# Designing a minibinder against a bacterial pyrophosphokinase

The target is bacterial 2-amino-4-hydroxy-6-hydroxymethyldihydropteridine pyrophosphokinase.

Target sequence: MMSSKIAISMGGNIGCVEDNFHIAVEALCRAGISMINVSPVFSTAPVDCPPGTPDFHNAALTACCTMAPLELLDLCKQLEYAAGRPECYPRNAPRPLDLDIILYGDLVFEHDRLQIPHPRALERRFVLEPLAAIAPEWIFPTTGLTVKQHFERLSMNR

Starting binder: SEEDFREMIRQNREGLEEMKRRGATAKHYELQLKLIKVHLRKAKEKGYDEEDYEEMERIYERLRELLEEVRRR

The two are predicted to dock like this:
């Protein structure tokens, strides 16, 4: 059975965000995801959001996975739903848990429900910074550059 | 594989330094300790290099010490 190295971005800004991250990690373990490492949690002030919007908290995880990409997506969606993500969130509304698949081995995957690597990861400090803290030398197959190289490029560009 | 375990050691070393700098909650330290224990168990079962285990054990002990400091507060 073939296993792939995966990277997942975790985010949230409502409720006990760290508890939601930890519940998600435990559920991934129970589903057979192995070799899990989790980054420290990074906090970000909301930008262009209604007054009183809580800070976002983000972390990344890396792991080994034998699920197909769409099966992993379905699991992530179920975990988001269990954390209380109603379908009708207003834009910029607080979110208890977001799980985004960033990398799945060296796969470039295009499907109506899922693109890997995540199409906006390279523009997002809140994705690249936590991931660089634990997997700086992992490579985005679409560019051939490492996570660290992309984080440095993003940090330099204004 | 053994290279995967070395990568995990690097990931955990970098993560430890960041948690020392930023602080972390008791719950987050507890999660990290649980994950490292699983990794150590698997590495011992597979007979990976002893020096690598010992490095991961040092990271484990440092995290355990940080957890105890947080619990005293």
């Amino acid at each position: 059975m073939m296993s792939s190295k995966i990277a997942i971005s975790m985010g949230g800004n409502i409720g006990c965000v760290e508890d939601n991250f930890h519940i998600a990690v435990e559920a991934l373990c129970r589903a057979g995801i192995s070799m899990i490492n989790v980054s420290p949690v990074f906090s970000t002030a909301p930008v262009d959001c209604p007054p009183g919007t809580p800070d976002f908290h983000n972390a990344a995880l890396t792991a080994c996975c034998t699920m197909a990409p769409l099966e992993l997506l379905d699991l992530c969606k179920q975990l988001e739903y269990a954390a209380g993500r109603p379908e009708c969130y207003p834009r910029n509304a607080p979110r208890p848990l977001d799980l985004d698949i960033i990398l799945y081995g060296d796969l470039v995957f295009e499907h109506d429900r899922l693109q890997i690597p995540h199409p906006r990861a390279l523009e997002r400090r809140f994705v690249l910074e936590p991931l660089a803290a634990i997997a700086p030398e992992w490579i985005f197959p679409t560019t051939g550059l490492t996570v660290k190289q992309h984080f440095e490029r993003l940090s330099m560009n204004r | 594989s053994e290279e995967d375990f070395r990568e995990m050691i690097r990931q955990n070393r970098e993560g430890l330094e960041e948690m020392k700098r930023r602080g972390a909650t008791a719950k987050h330290y507890e999660l990290q300790l649980k994950l490292i224990k699983v990794h150590l168990r698997k590495a011992k079962e597979k007979g990976y290099d002893e020096e690598d285990y010992e490095e991961m054990e040092r990271i484990y002990e440092r995290l355990r010490e940080l957890l105890e400091e947080v619990r005293r507060r």

All structures and binding changes here come from computational prediction, not laboratory measurement.

## Variant 1

The binder's Met19 goes to Phe and Leu31 to Asp. Neither has known partners, since the starting design cannot be placed reliably on the target. Predicted affinity decreases. The variant's placement is also uncertain, so contacts offer no explanation, and the start remains the running best.

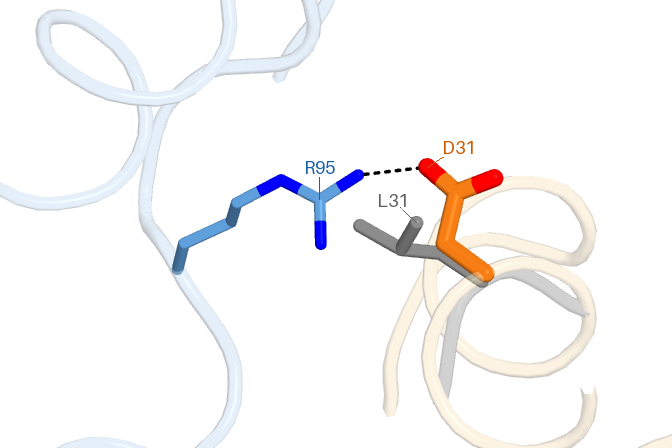
Leu31 to Asp near target Arg95, with the old binder overlaid on the new pose (old side chain gray, new orange, target blue). These views use one predicted model apiece and draw its polar contacts as dashes; the text goes by what most predictions agree on, which may be fewer bonds.

## Variant 2

Gly15, in the first helix of the still unplaced binder, goes to Asn. Carrying this swap, the binder is predicted to bind far better and becomes the running best. Asn15 hydrogen-bonds to the backbone of target Val38 and rests against Ile134. The amide plausibly supplies an anchor that glycine, lacking a side chain, cannot.

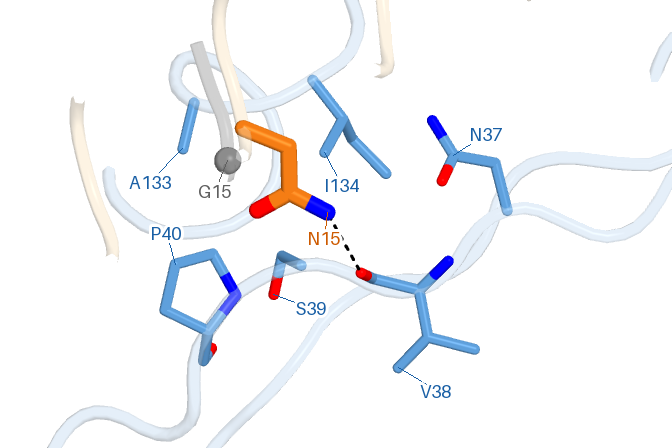
Gly15 to Asn, with target Asn37, Val38 and Ile134.

## Variant 3

Lys34, which grazes target Glu26 from the second helix, goes to Arg. The swap probably leaves the binder holding about as tightly, and Lys stays. Arg34 forms a salt bridge with Glu26, but binder Glu7 loses one to target Lys5, which may offset it.

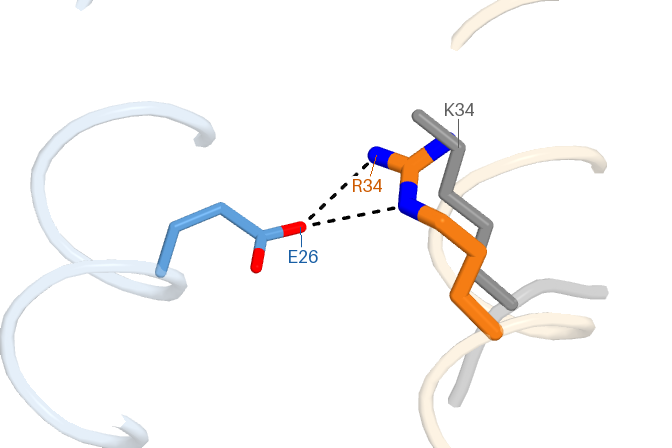
Lys34 to Arg, with target Glu26.

## Variant 4

Leu31, lying against target His22 and Val38, goes to Lys. Predicted affinity falls far below the running best, and the swap is dropped. The binder loses its defined placement, probably because a charged group is costly to bury in this largely nonpolar spot.

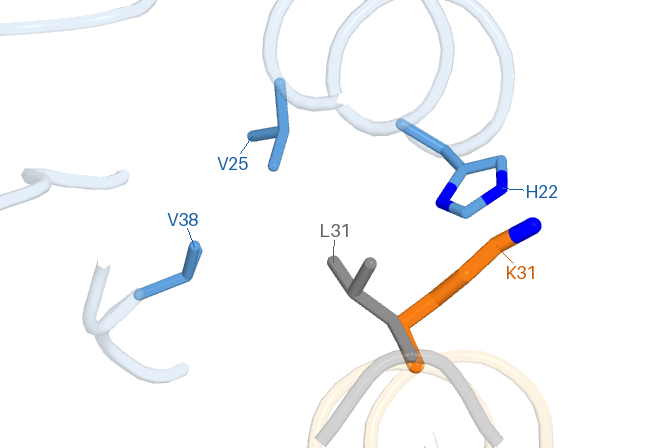
Leu31 to Lys, with target His22, Val25 and Val38.

## Variant 5

Gln11 goes to Leu and His28 to Ser. Gln11 hydrogen-bonds to target Asn37, Thr62 and the Ile134 backbone, while His28 bonds to the Ser39 backbone and touches Val41. Carrying both, the binder is predicted to bind far worse, and neither is kept. No reliable pose remains, and the loss cannot be assigned to either swap.

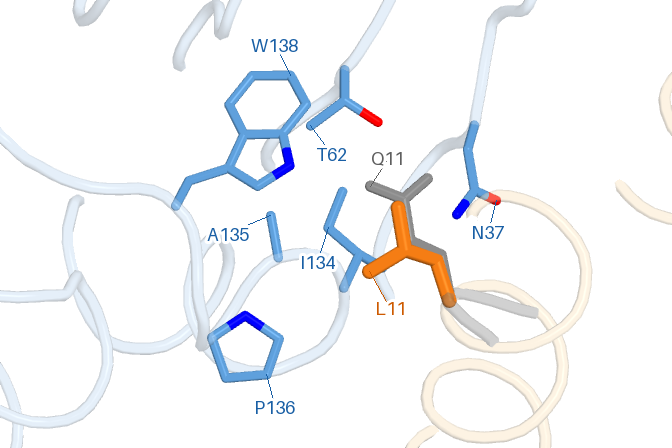
Gln11 to Leu, overlaid on the earlier pose, with target Asn37, Thr62 and Ile134.

## Variant 6

Asn12, which brushes target Asn37, goes to Ser, and Glu18, which touches target Pro40, goes to Val. The pair probably tightens binding, giving a new running best. Ser12 hydrogen-bonds to Asn37, as Asn15 now does, and Val18 meets both Pro40 and Ala133. Better polar pairing or added nonpolar contact could be responsible.

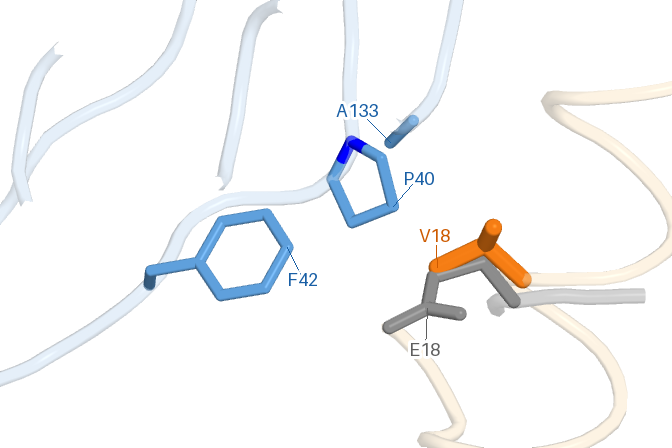
Glu18 to Val, with target Pro40, Phe42 and Ala133.

## Variant 7

Met8, against target Met35, goes to Gln, and Val18, against target Pro40 and Ala133, goes to Trp. Predicted affinity drops sharply, and the running best stands. The pose becomes uncertain. Glutamine may weaken a hydrophobic contact, or tryptophan may be too bulky.

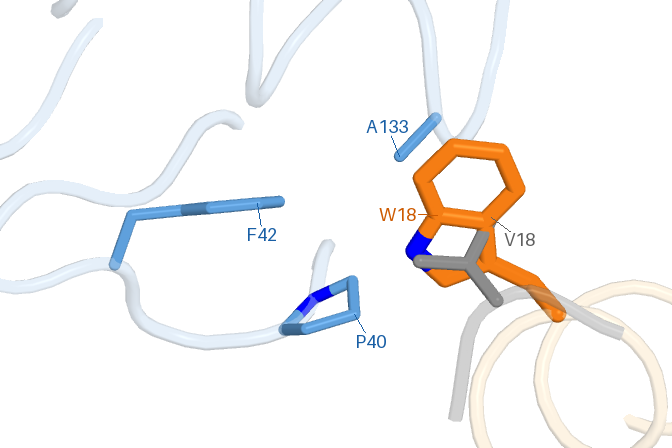
Val18 to Trp, with target Pro40, Phe42 and Ala133.

## Variant 8

Gln11, now hydrogen-bonded to target Thr62 and touching Ile134, goes to Arg. Carrying Arg11, the binder is predicted to bind far worse, so the swap is discarded. Arg11 does reach target Ala135 and Trp138 and forms a salt bridge with Glu137. However, binder Glu7 now lies near that same negative charge, and repulsion or partial burial of the arginine may outweigh the gains.

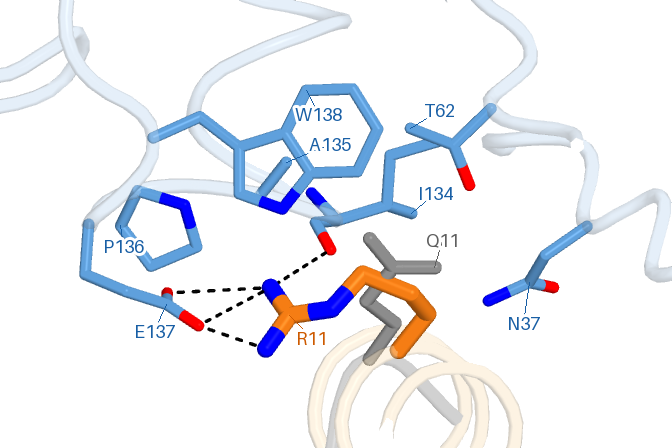
Gln11 to Arg, with target Glu137 and Trp138.

## Variant 9

Gln11, still against target Thr62 and Ile134, goes to Leu. This probably leaves the binder holding more tightly, and it becomes the running best. Leu11 lies against target Trp138, whose ring likely suits a compact hydrophobic neighbor, and binder Glu7 regains its salt bridge to target Lys5. The loss in variant 5 may therefore reflect Ser28, although positions 12 and 18 also differed then.

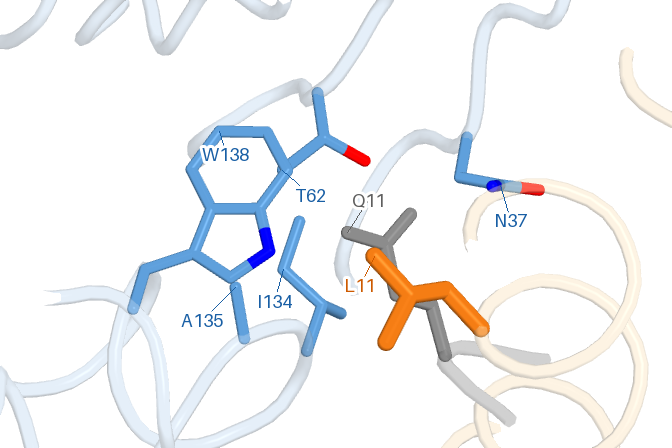
Gln11 to Leu, with target Thr62 and Trp138.

## Variant 10

Leu11, against target Trp138, goes to Met, and Thr25, a loop residue hydrogen-bonded to target Glu18, goes to Arg. Predicted affinity is greatly reduced, and both swaps are dropped. Met11 touches Thr62 and Trp138, and Arg25 forms a salt bridge with Glu18. Binder Arg22 loses target Pro40 and Leu35 loses target Cys29, but the contacts do not clearly explain so large a fall.

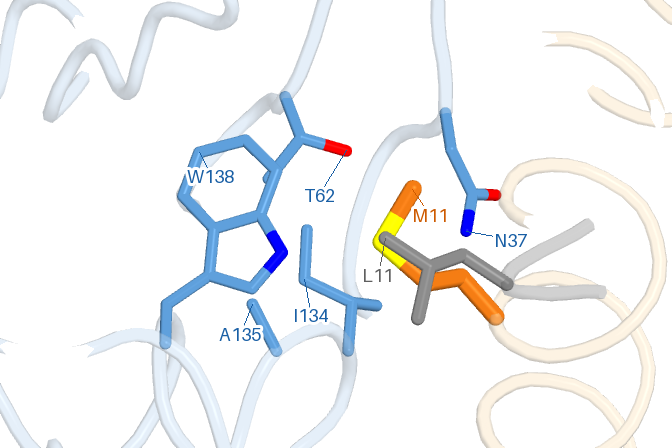
Leu11 to Met, with target Thr62 and Trp138.

## Variant 11

Lys34, now salt-bridged to target Glu26, goes to Arg. Carrying this swap, the binder is predicted to bind much like the running best, which is retained. Arg34 makes the same bridge, suggesting that either positive side chain serves.

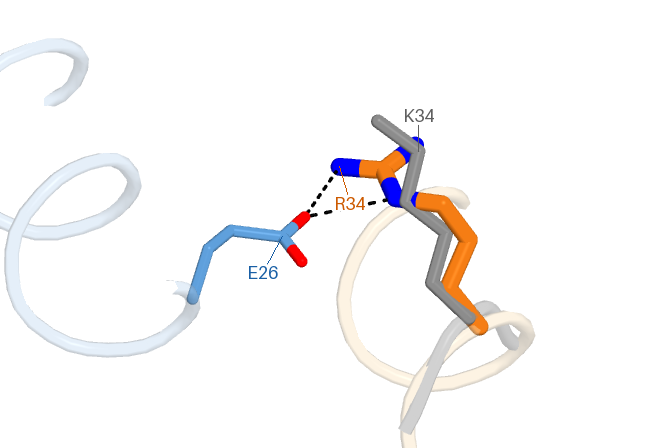
Lys34 to Arg, with target Glu26.

## Variant 12

Leu11, beside target Trp138, goes to Met, and Leu35, nestled against target Val25, Cys29 and Ile36, goes to Phe. Together they probably loosen binding greatly, and neither is kept. The binder shifts to a different pose, with Met11 at target Gly84, Pro86 and Pro96, and Phe35 near Ile23, Ala82 and Leu97. The ring may overfill the original site, but Met11 appears in both this variant and variant 10 and is equally suspect.

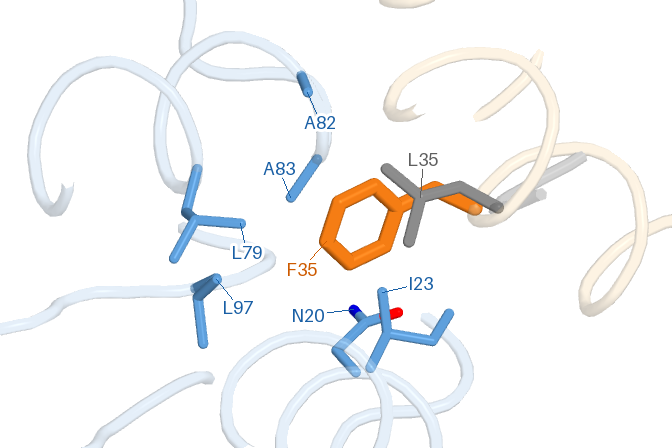
Leu35 to Phe, with the old binder overlaid on the new pose, near target Ile23, Ala82 and Leu97.

## Variant 13

Glu14, which has no lasting target partner, goes to Ile. His39, which touches target Ser34 and Met35 and bonds to the Met35 and Ile36 backbone, goes to Ala. Predicted affinity increases, and this becomes the running best. Ile14 covers target Ile134 and Pro136, while Ala39 only skims Met35. The new hydrophobic contact is a plausible cause, though the swaps are not tested separately.

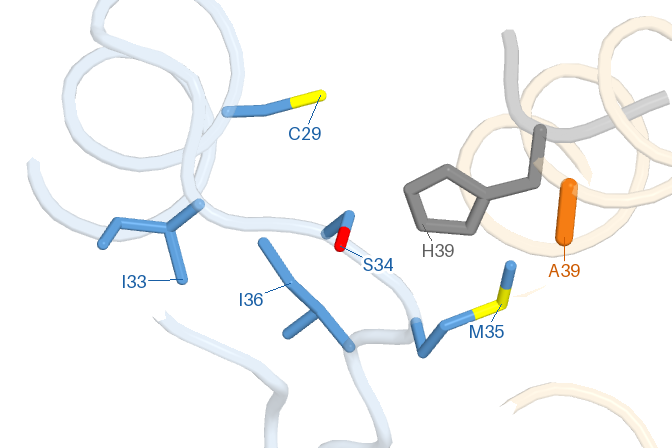
His39 to Ala, with target Ser34, Met35 and Ile36.

## Variant 14

Lys27, salt-bridged to target Asp19, goes to Glu. Carrying the reversed charge, the binder is predicted to bind about as well, and Lys stays. Glu27 loses the bridge and makes only glancing contact with target His22. The ion pair apparently contributes little, as is common where water screens charges.

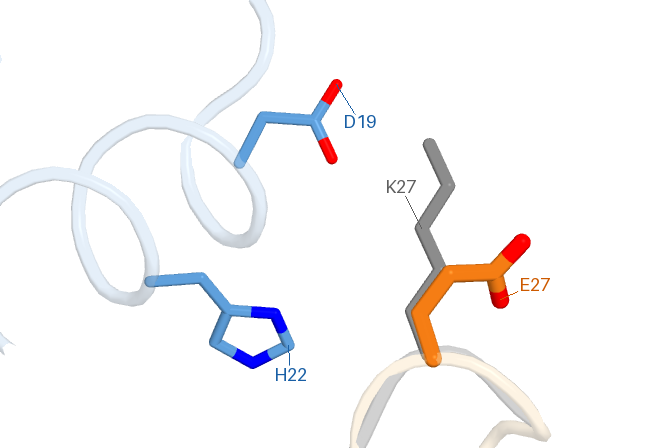
Lys27 to Glu, with target Asp19 and His22.

## Variant 15

Ile14, against target Ile134 and Pro136, goes to Tyr, and Leu31, against target His22, Val25 and Glu26, goes to His. The pair probably weakens binding greatly and is discarded. The binder can no longer be placed with confidence. Tyrosine may crowd its site, while a cost for histidine would agree with the earlier losses involving polar residues at 31.

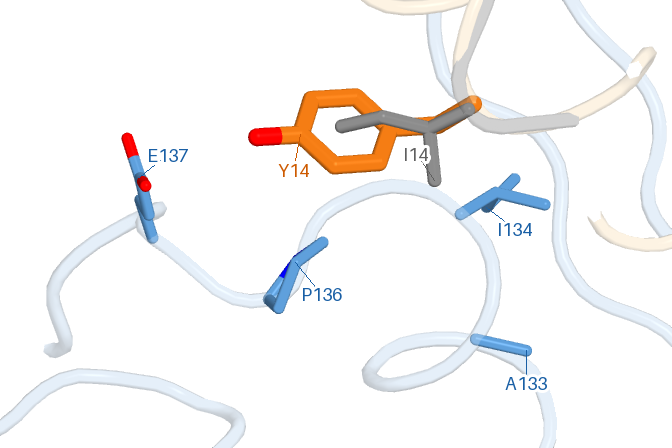
Ile14 to Tyr, overlaid on the earlier pose, with target Ile134 and Pro136.

## Variant 16

His28, bonded to the target's Val38 backbone and touching Ser39 and Pro40, goes to Leu. Predicted affinity roughly matches the running best, so His stays. Leu28 contacts target His22, Val38 and Pro40. Nonpolar packing seems to replace the hydrogen bond, something the small serine of variant 5 may have been unable to do.

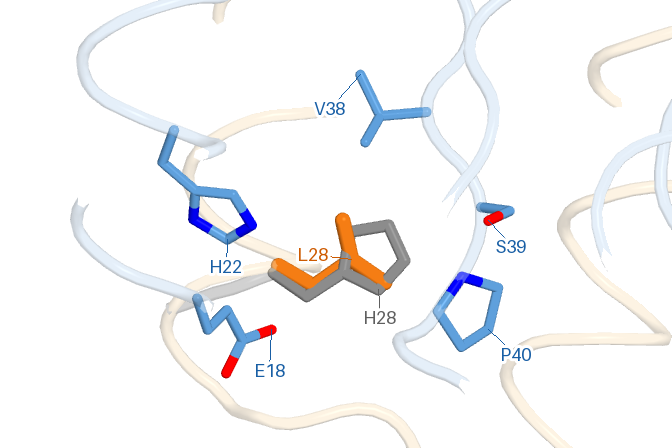
His28 to Leu, with target His22, Val38 and Pro40.

## Variant 17

Thr25, hydrogen-bonded to target Glu18, goes to Gln. Gln32, bonded to target Asn37 and the Ile36 and Val38 backbone, goes to Glu. Carrying both, the binder is predicted to bind far worse, and they are dropped. No dependable pose remains. Glutamate cannot donate hydrogen bonds to backbone carbonyls as glutamine can, but losing Thr25, as in variant 10, may also matter.

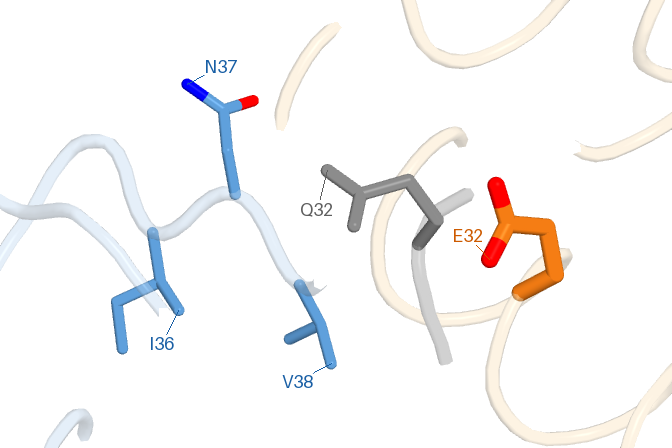
Gln32 to Glu, with target Ile36, Asn37 and Val38.

## Variant 18

Val18, against target Pro40 and Ala133, goes back to Glu. This probably leaves binding about as tight, and Val stays. Glu18 still touches Ala133, and binder Ser12 bonds to target Asn37 in place of Asn15. This tolerance hints that Ser12 mattered more in variant 6, although the background has since changed.

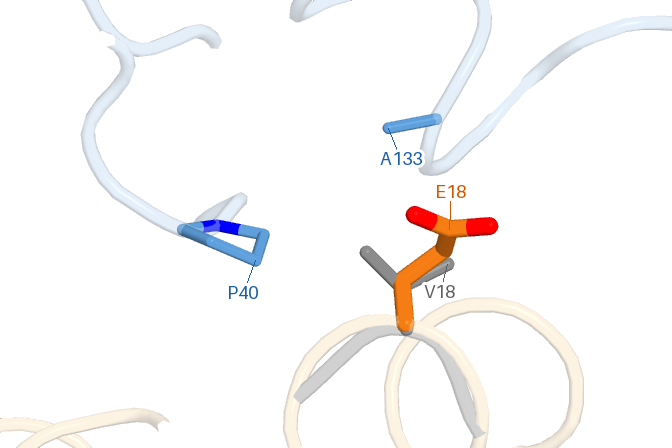
Val18 to Glu, with target Pro40 and Ala133.

## What this target wants from a binder

The best design is variant 13, with a confidently modelled interface and far better predicted binding than the start. It carries Gln11 to Leu, Asn12 to Ser, Glu14 to Ile, Gly15 to Asn, Glu18 to Val and His39 to Ala.

Final binder: SEEDFREMIRLSRINLEVMKRRGATAKHYELQLKLIKVALRKAKEKGYDEEDYEEMERIYERLRELLEEVRRR

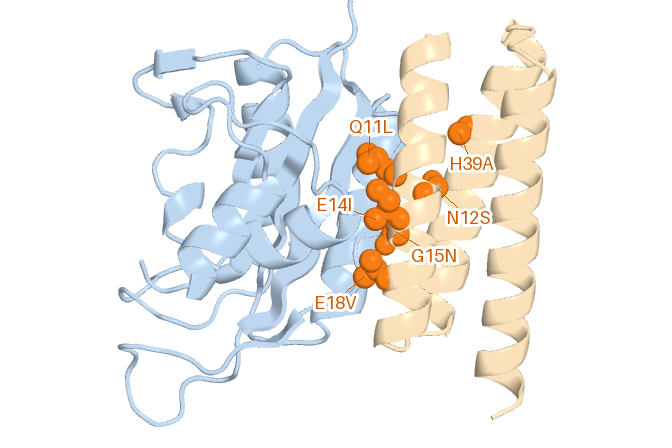
The final complex, with the target pale blue, the binder pale orange and the changed side chains as orange spheres.

The predictions favor neutral amides that hydrogen-bond to the target's Ile36 to Val38 stretch. Binder Asn15 has the clearest support, and Gln32 bonds to the same stretch from the second helix.

Around this polar center, they favor medium-sized aliphatic side chains: Leu11 against target Trp138, Ile14 over Ile134 and Pro136, and Leu31 and Leu35 beside Val25. The binder's Phe5 and Met8 cover target Met35, and its Thr25 bonds to target Glu18. The models accept Val or Glu at binder position 18, His or Leu at 28, Lys or Glu at 27, and Lys or Arg at 34.

The clearest swaps to avoid are those putting a positive charge at 11 or 31. Aromatic rings at 14, 18 or 35, Met at 11, longer residues at 25 and Glu at 32 are also suspect, though each is tested only in a pair. No predicted gain here can be traced to an added salt bridge alone.